Replacements in a minibinder against a bacterial NAD-dependent protein deacetylase

The binder covered a surface of helices and loops on a bacterial NAD-dependent protein deacetylase, where aromatic and aliphatic side chains were bordered by lysines and acidic residues. All structures and binding effects were computed, and experiments might show otherwise.

Target sequence: MYQEFVDLLRQSSYCVVLTGAGVSTPSGIPDFRSPTGLYSKYPQEIFDIDYFYSSPASFYSFCKEVLLPMIDAQPNLVHEFLAWLEERGYVKVVITQNIDGLHQKAGSKDVVELHGNISRFKCDKCGKLYDHNWVRRELEKKAVPHCLCGGLIRPDIVFFKESLPWEAVNMAEMHSLSCDLMVVMGSSLVVYPAASFPILAKKNGAKLVIINNSETGLDFLCDLKIEKDLVEFCSQVWKMFQS

Starting binder sequence: RKRRRFYRFFRENRERLSADERFVLILALLFAMMEIKEEAKERGGDEMTEEELEEFNELFNALMEVFGQIIKKGQSFSLSQMILIYEFMIEAFQ

Predicted starting complex, target first:
């Protein structure tokens, strides 16, 4: 399976990688869909858009304790490997469901952010952008940050029950329909539209590789299924490229 | 062998699939049916072998089971989802 994956990468001229929460858990980023102890302190609807508007102070308490520290997380070997592959021309683009910015921190240049990025914030009324440092400073003074215009500040991420950004979805679809190889890493493929991208790739003649710890509903479509720890797998594959 | 992995997964998970998962499975099933037809076409005709026809019909039955779950749960589709289903259906059946 390692050599088969290396061969697919070397034969590809347009490889797209689709990533989910599983690539970032080794960096200490919790998988918010996983039943962990995280929700013993915070309600499960903490990421619902309606909850944000009804209880912004509660959201920002969660944000201070959980989301803002994610910005300080460091990339792991999986992020570094993907950036290395991009630099050598093996990976064209990373499409990510993650909001942690760790692909970019590892050096990836071409990243499509389906769910936005926690380092960016915006005003709900006037659209003015604020960085996370401004928000951190405001949260030292107030429970909820507000724009100079009086509008509520929100993170520039996609909450549950919110539409994904049109531009990011269109870019991801274009790459999916253009690639000759799609590699899915650390995604359970349970959320539309991200879960449709591997199908679009296969429909357009691409090879499909799925790398994760469990079965998915799309496993029967892939050319290679790998059920291994991502750090371990990427470490072994990286050694093969260097030999 | 594609259908055996799908049937096992579907039967083990059918009651806990989300609306998004059911929609994605429709597309995946339609694509698999289209793939069988393309393989037959590559042999120089549109006729499926007896084995291919059996597999095509079993994928179709799985597709009908997913639509049954959609009806049972009262699921609806967005316009963009309906357009994708329509496009895949045309290719799978024509």

The 94-residue binder met this surface with helices 1, 2 and 4. Each trial made replacements in the best design so far and was compared with it.

1. E21→R/A28→E changed two helix 2 residues, the first touching target V190 and the second target F220 and L221. With both in the sequence, predicted affinity was far lower. No reliable complex emerged, possibly because a charged glutamate was hard to bury where alanine had met nonpolar side chains.

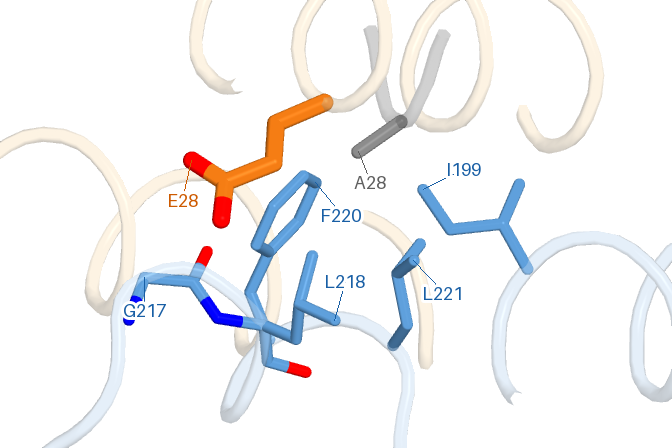
A28→E overlaid on the earlier pose near target F220 and L221, with the old side chain gray, the new one orange and target residues blue. Here and below, any dashes link polar atoms that lie close in one sampled model; only those that persist from model to model count as bonds in the text.

2. F6→L/S80→A altered a helix 1 residue resting on target F220 and a helix 4 residue grazing target Y192. Modelled affinity rose, and both replacements were kept. The contacts stayed the same, so they did not explain the gain; a better fit of leucine or alanine's preference for helices may have contributed.

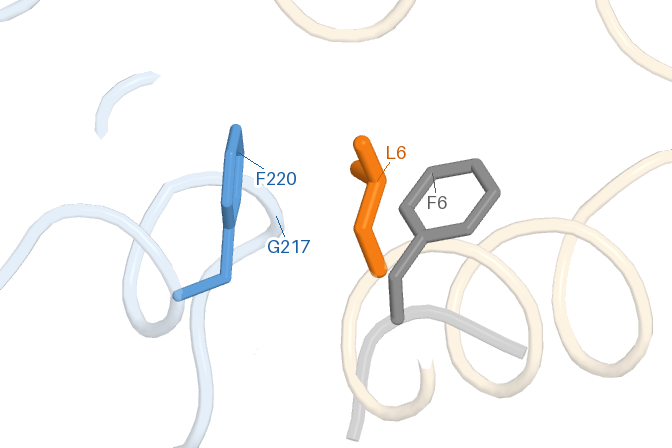
F6→L beside target G217 and F220.

3. F23→N replaced a helix 2 ring lying against target Y192. The replacement was predicted to disfavor binding. N23 still reached the tyrosine, but binder D20 lost its hydrogen bond to that residue's backbone, and binder L27 left target I199 as binder F31 met it. The larger, nonpolar ring probably steadied this stretch of the interface.

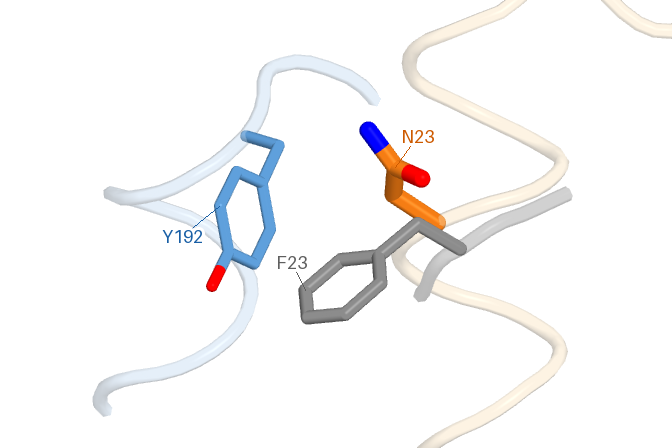
F23→N beside target Y192.

4. Y7→L changed a helix 1 residue without a persistent target contact. It increased computed affinity and was carried forward. L7 made no lasting contact either, but binder R5 gained a salt bridge to target D219 and binder F88 reached target L200. The effect was presumably indirect, perhaps through the seating of the helices.

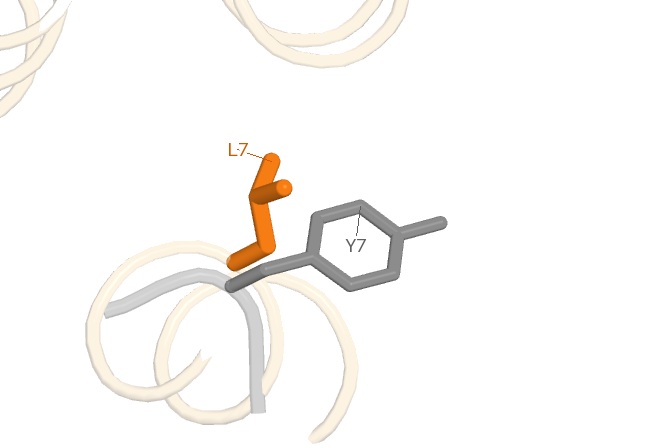
Y7→L, with no target residue close enough to be drawn.

5. L6→A/V24→H altered the helix 1 contact with target F220 and a helix 2 valine lodged against target A195 and L218. Of the two designs, the best so far was by a wide margin the better predicted binder. The variant could not be placed with confidence. Alanine may have given up useful packing, or histidine may have been too bulky and polar for the valine's niche.

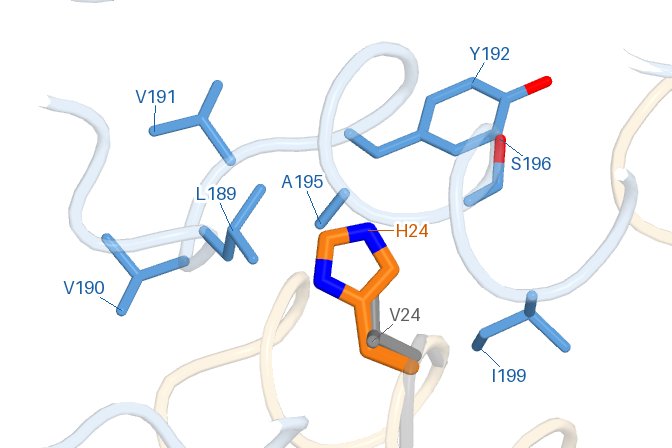
V24→H overlaid on the earlier pose near target Y192, A195 and I199.

6. E21→D/Q81→M changed residues touching target V190 from helix 2 and target Y192 from helix 4. Once both were present, expected affinity was much lower. No dependable binding mode remained to show whether the shorter acid or the loss of glutamine's amide was responsible.

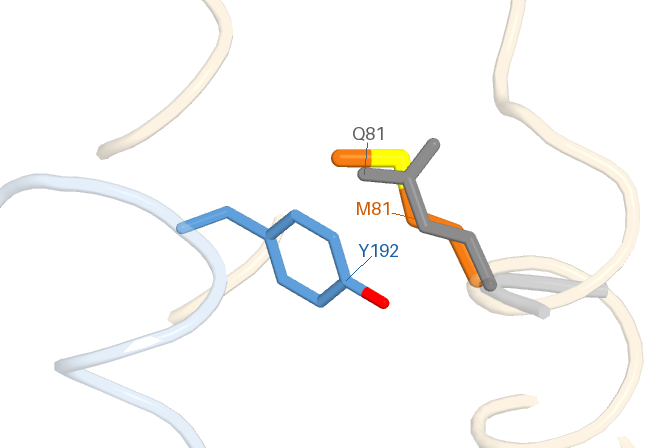
Q81→M beside target Y192.

7. F31→L replaced a helix 2 ring spanning target K202, K203 and L221. With leucine there, predicted affinity fell. L31 kept the latter two contacts but lost target K202, and binder R5 no longer packed against target D219. In this design, the ring's reach along the lysines' hydrocarbon stems seemed to matter.

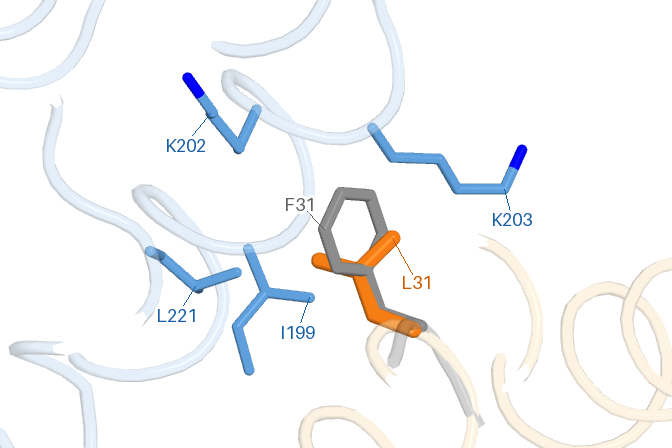
F31→L among target I199, K202, K203 and L221.

8. L27→M/F88→L altered two neighbors of target I199, of which F88, on helix 4, also met target L200 and K203. The pair disfavored binding in the model. M27 added target S196, and binder F31 and A32 gained contacts, but L88 retained only target K203. Uncovering the nonpolar patch beneath the ring may have outweighed the gains, though neither replacement was tested alone.

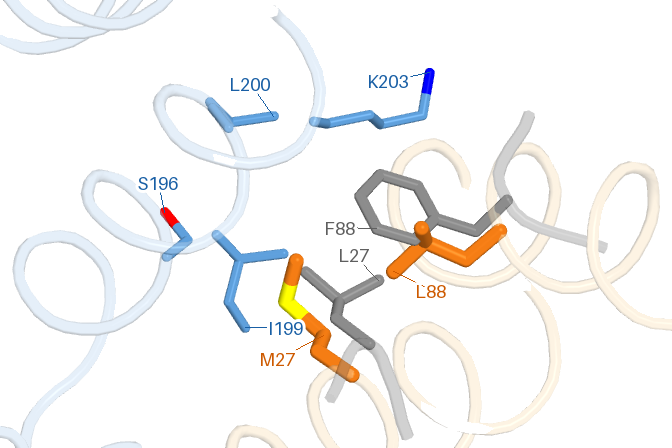
L27→M/F88→L near target S196, I199, L200 and K203.

9. E21→R/F31→Y changed the helix 2 residues facing target V190 and the target K202, K203 and L221 cluster. Together they increased predicted affinity and were retained. Both kept the same partners, leaving the cause open. Arginine may have suited the site's acidic edge, and tyrosine preserved the ring while adding a hydroxyl near the lysines. Tolerance of R21 here pointed to A28→E as the likelier problem in trial 1.

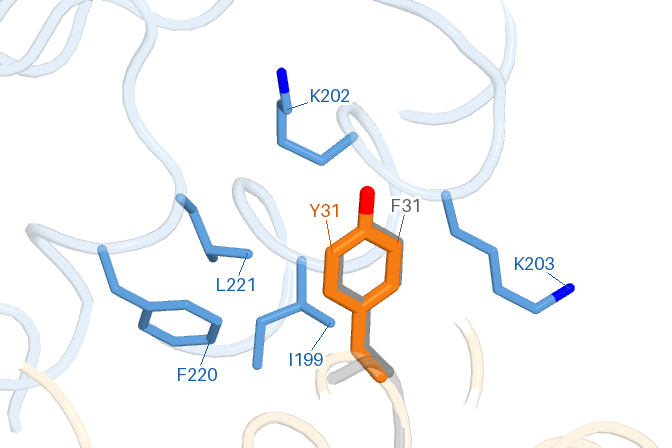
F31→Y near target K202, K203 and L221.

10. L6→W/A28→D replaced two residues flanking target F220. The best design so far was predicted to bind far better than this variant, which found no convincing placement. As in trial 1, an acid at binder position 28 probably suited the nonpolar surface poorly, although tryptophan could also have caused crowding.

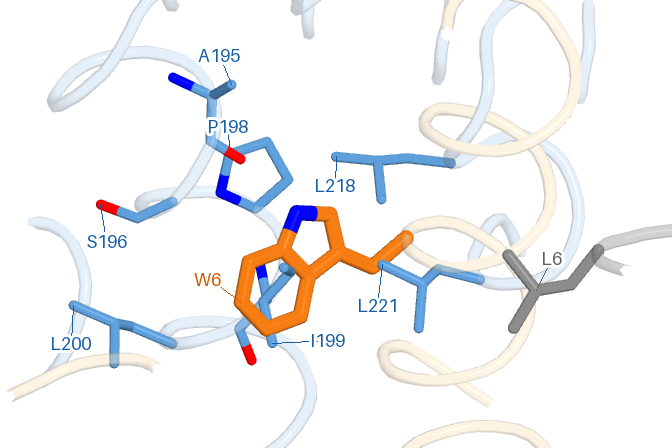
L6→W overlaid on the earlier pose, with target I199, L218 and L221.

11. L6→I/Y31→L altered the helix 1 contact with target F220 and the ring across target K202, K203 and L221. With both in place, computed affinity was far lower. I6 still met target F220, but L31 lost target K202 and binder F9 lost target T216. Removing the ring echoed trial 7, and isoleucine's branching near the backbone may have added strain.

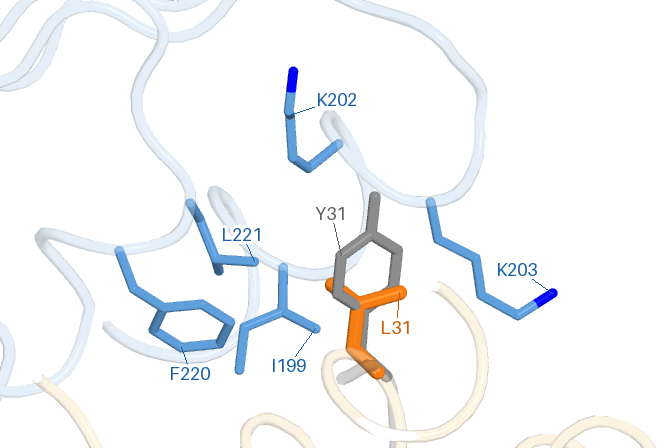
Y31→L near target K202, K203, F220 and L221.

12. A32→F/E38→R changed a helix 2 alanine that only brushed target F220 and a glutamate with no lasting target contact. Predicted affinity rose, and both were carried forward. F32 lay against target F220 and L221, while R38 found no steady partner. Binder K2 moved from target F220 to target L221 and D223, and binder R8 lost its salt bridge to target E215. Added nonpolar burial was a plausible cause, but it was not separated from the charge reversal.

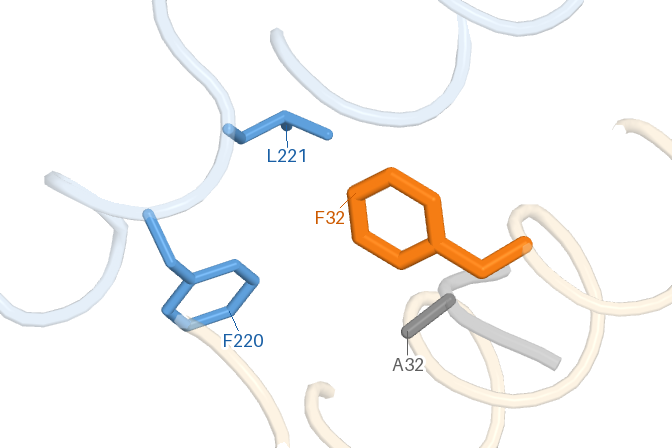
A32→F beside target F220 and L221.

13. R21→E/E35→Q restored the original residue beside target V190 and neutralized a helix 2 glutamate lacking a steady target partner. The pair was predicted to disfavor binding strongly. E21 only skimmed the valine, Q35 stayed unengaged, and binder F9 lost target F220. This fitted a preference for arginine over an acid at position 21, without excluding a cost from Q35.

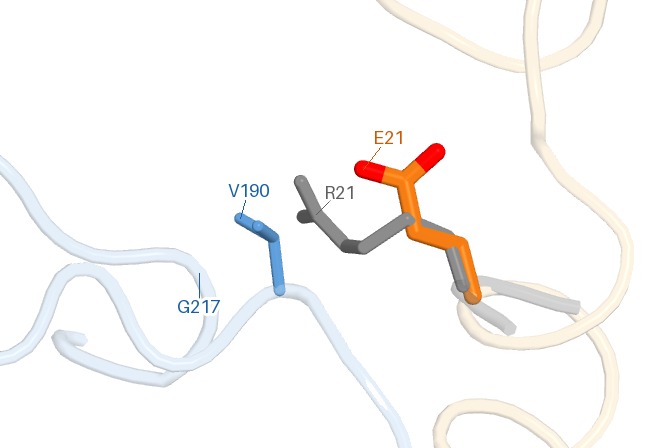
R21→E near target V190 and G217.

14. Y31→L, now alone, replaced the ring contacting target K202, K203 and L221. It left modelled affinity about the same and was not adopted. L31 touched only target K203, while binder V24 gained target I199. The neighboring binder F32, which now covered target L221, may have made a ring at position 31 less important.

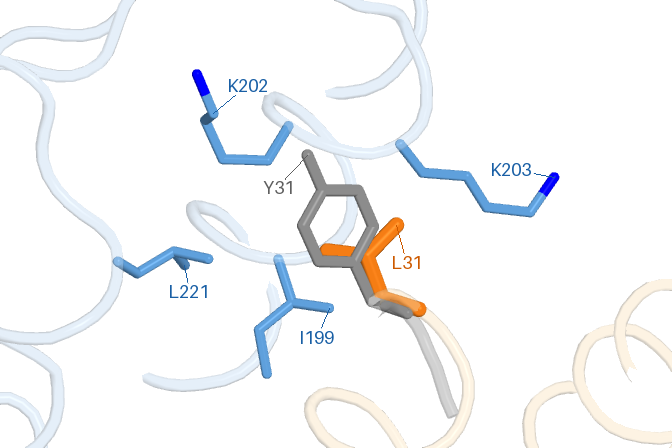
Y31→L among target I199, K202, K203 and L221.

15. V24→H/L25→I changed adjacent helix 2 residues, one against target A195 and the other just reaching target F220. The best design so far remained much the better predicted binder. The variant shifted, with H24 meeting target G217 and L218 and I25 making no stable contact. Binder R21 gained a salt bridge to target E215, but binder K2, R5 and D20 lost contacts. Histidine probably did not fit the valine's space.

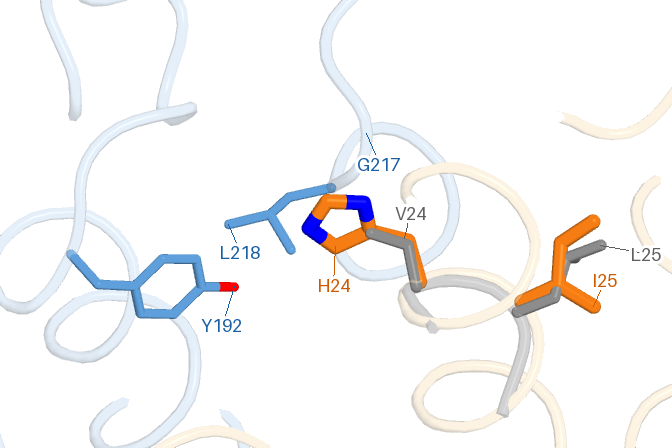
V24→H/L25→I near target Y192, G217 and L218, with the earlier binder overlaid on the variant's pose.

16. R21→L replaced the arginine lying against target V190. Once leucine was present, expected affinity was lower. L21 scarcely reached the valine, although binder F9 gained target G217 and binder L25 gained target F220. Arginine's length, its charge or both appeared to be useful.

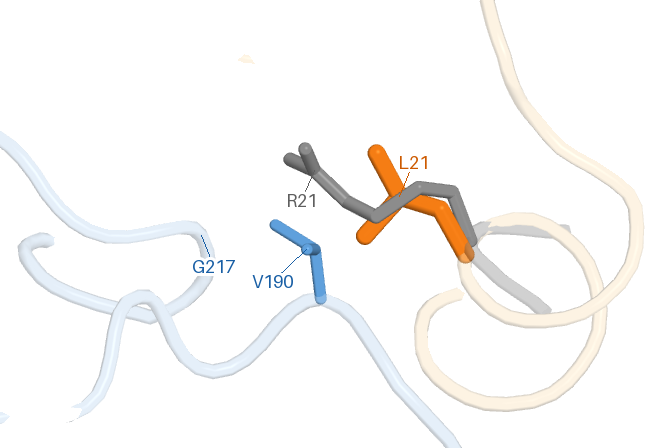
R21→L near target V190 and G217.

17. L6→Y/L84→H altered the leucine on target F220 and a helix 4 leucine in marginal contact with target E173 and L200. Computed affinity fell sharply. Y6 kept its partner, and H84 engaged both of its neighbors, hydrogen bonding to target E173. Binder K2, however, lost target L221 and its salt bridge to target D223. A ring at position 6 may have displaced helix 1, or burying histidine may have cost more than its hydrogen bond returned.

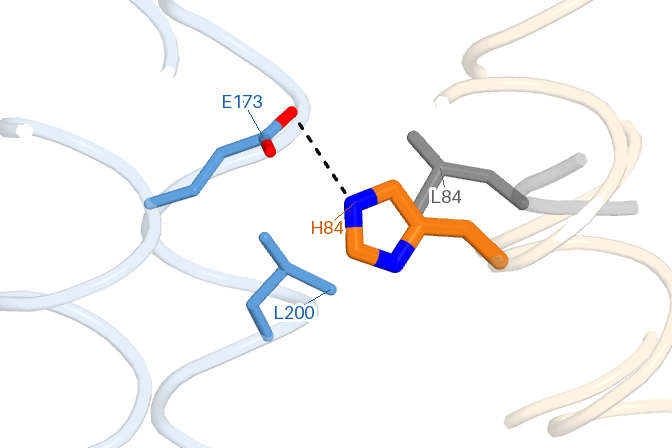
L84→H beside target E173 and L200.

18. F9→Y/V24→H changed a helix 1 ring on target F220 and the valine against target A195. The pair strongly disfavored predicted binding. Y9 kept its contact, but the binder shifted, again bringing H24 to target G217 and L218. New polar contacts formed, while binder K2 left target L221 and D223. The resemblance to trial 15 implicated histidine, although it was never tested alone.

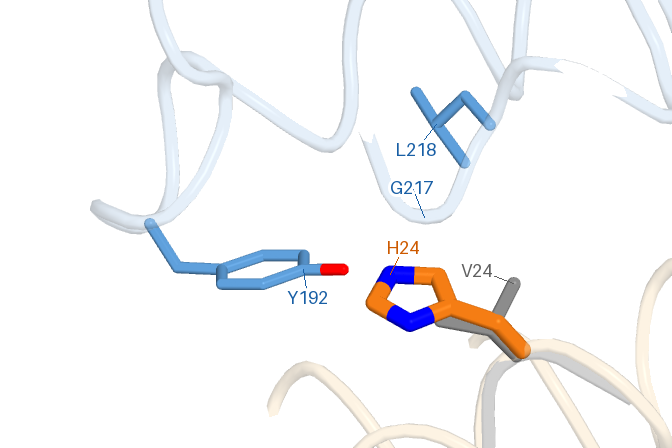
V24→H near target Y192, G217 and L218, with the earlier binder overlaid on the variant's pose.

The best design overall came from trial 12 and carried F6→L/Y7→L/E21→R/F31→Y/A32→F/E38→R/S80→A. It was predicted to bind far better than the start, with a confidently modelled interface.

Final binder sequence: RKRRRLLRFFRENRERLSADRRFVLILALLYFMMEIKREAKERGGDEMTEEELEEFNELFNALMEVFGQIIKKGQSFSLAQMILIYEFMIEAFQ

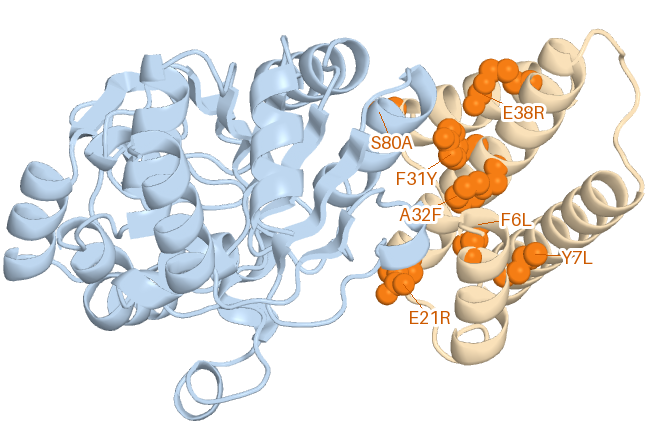
The final complex, with the target pale blue, the binder pale orange and side chains differing from the start as orange spheres.

The predictions favored nonpolar cover over target F220 and L221, supplied by binder L6, F9, a small A28 and an aromatic F32. Binder L27 and F88 covered target I199, and a ring at position 31 lay along target K202 and K203, though it mattered less in the final design. Around target Y192, the favored arrangement combined an aromatic binder F23 with a hydrogen bond from binder D20 to the target backbone. Nearby, the binder fared best with a compact V24 and a long, basic R21. Salt bridges from binder K2 to target D223 and binder E91 to target K203 lined the rim, and away from direct contact leucine was preferred to tyrosine at position 7.

The predictions argued against asparagine at binder position 23 and leucine at 21. On the weaker evidence of paired replacements, they also disfavored acids at 21 and 28, histidine at 24 and 84, departures from leucine at 6, and loss of the ring at 88. New hydrogen bonds and salt bridges did not rescue variants that disturbed the established packing.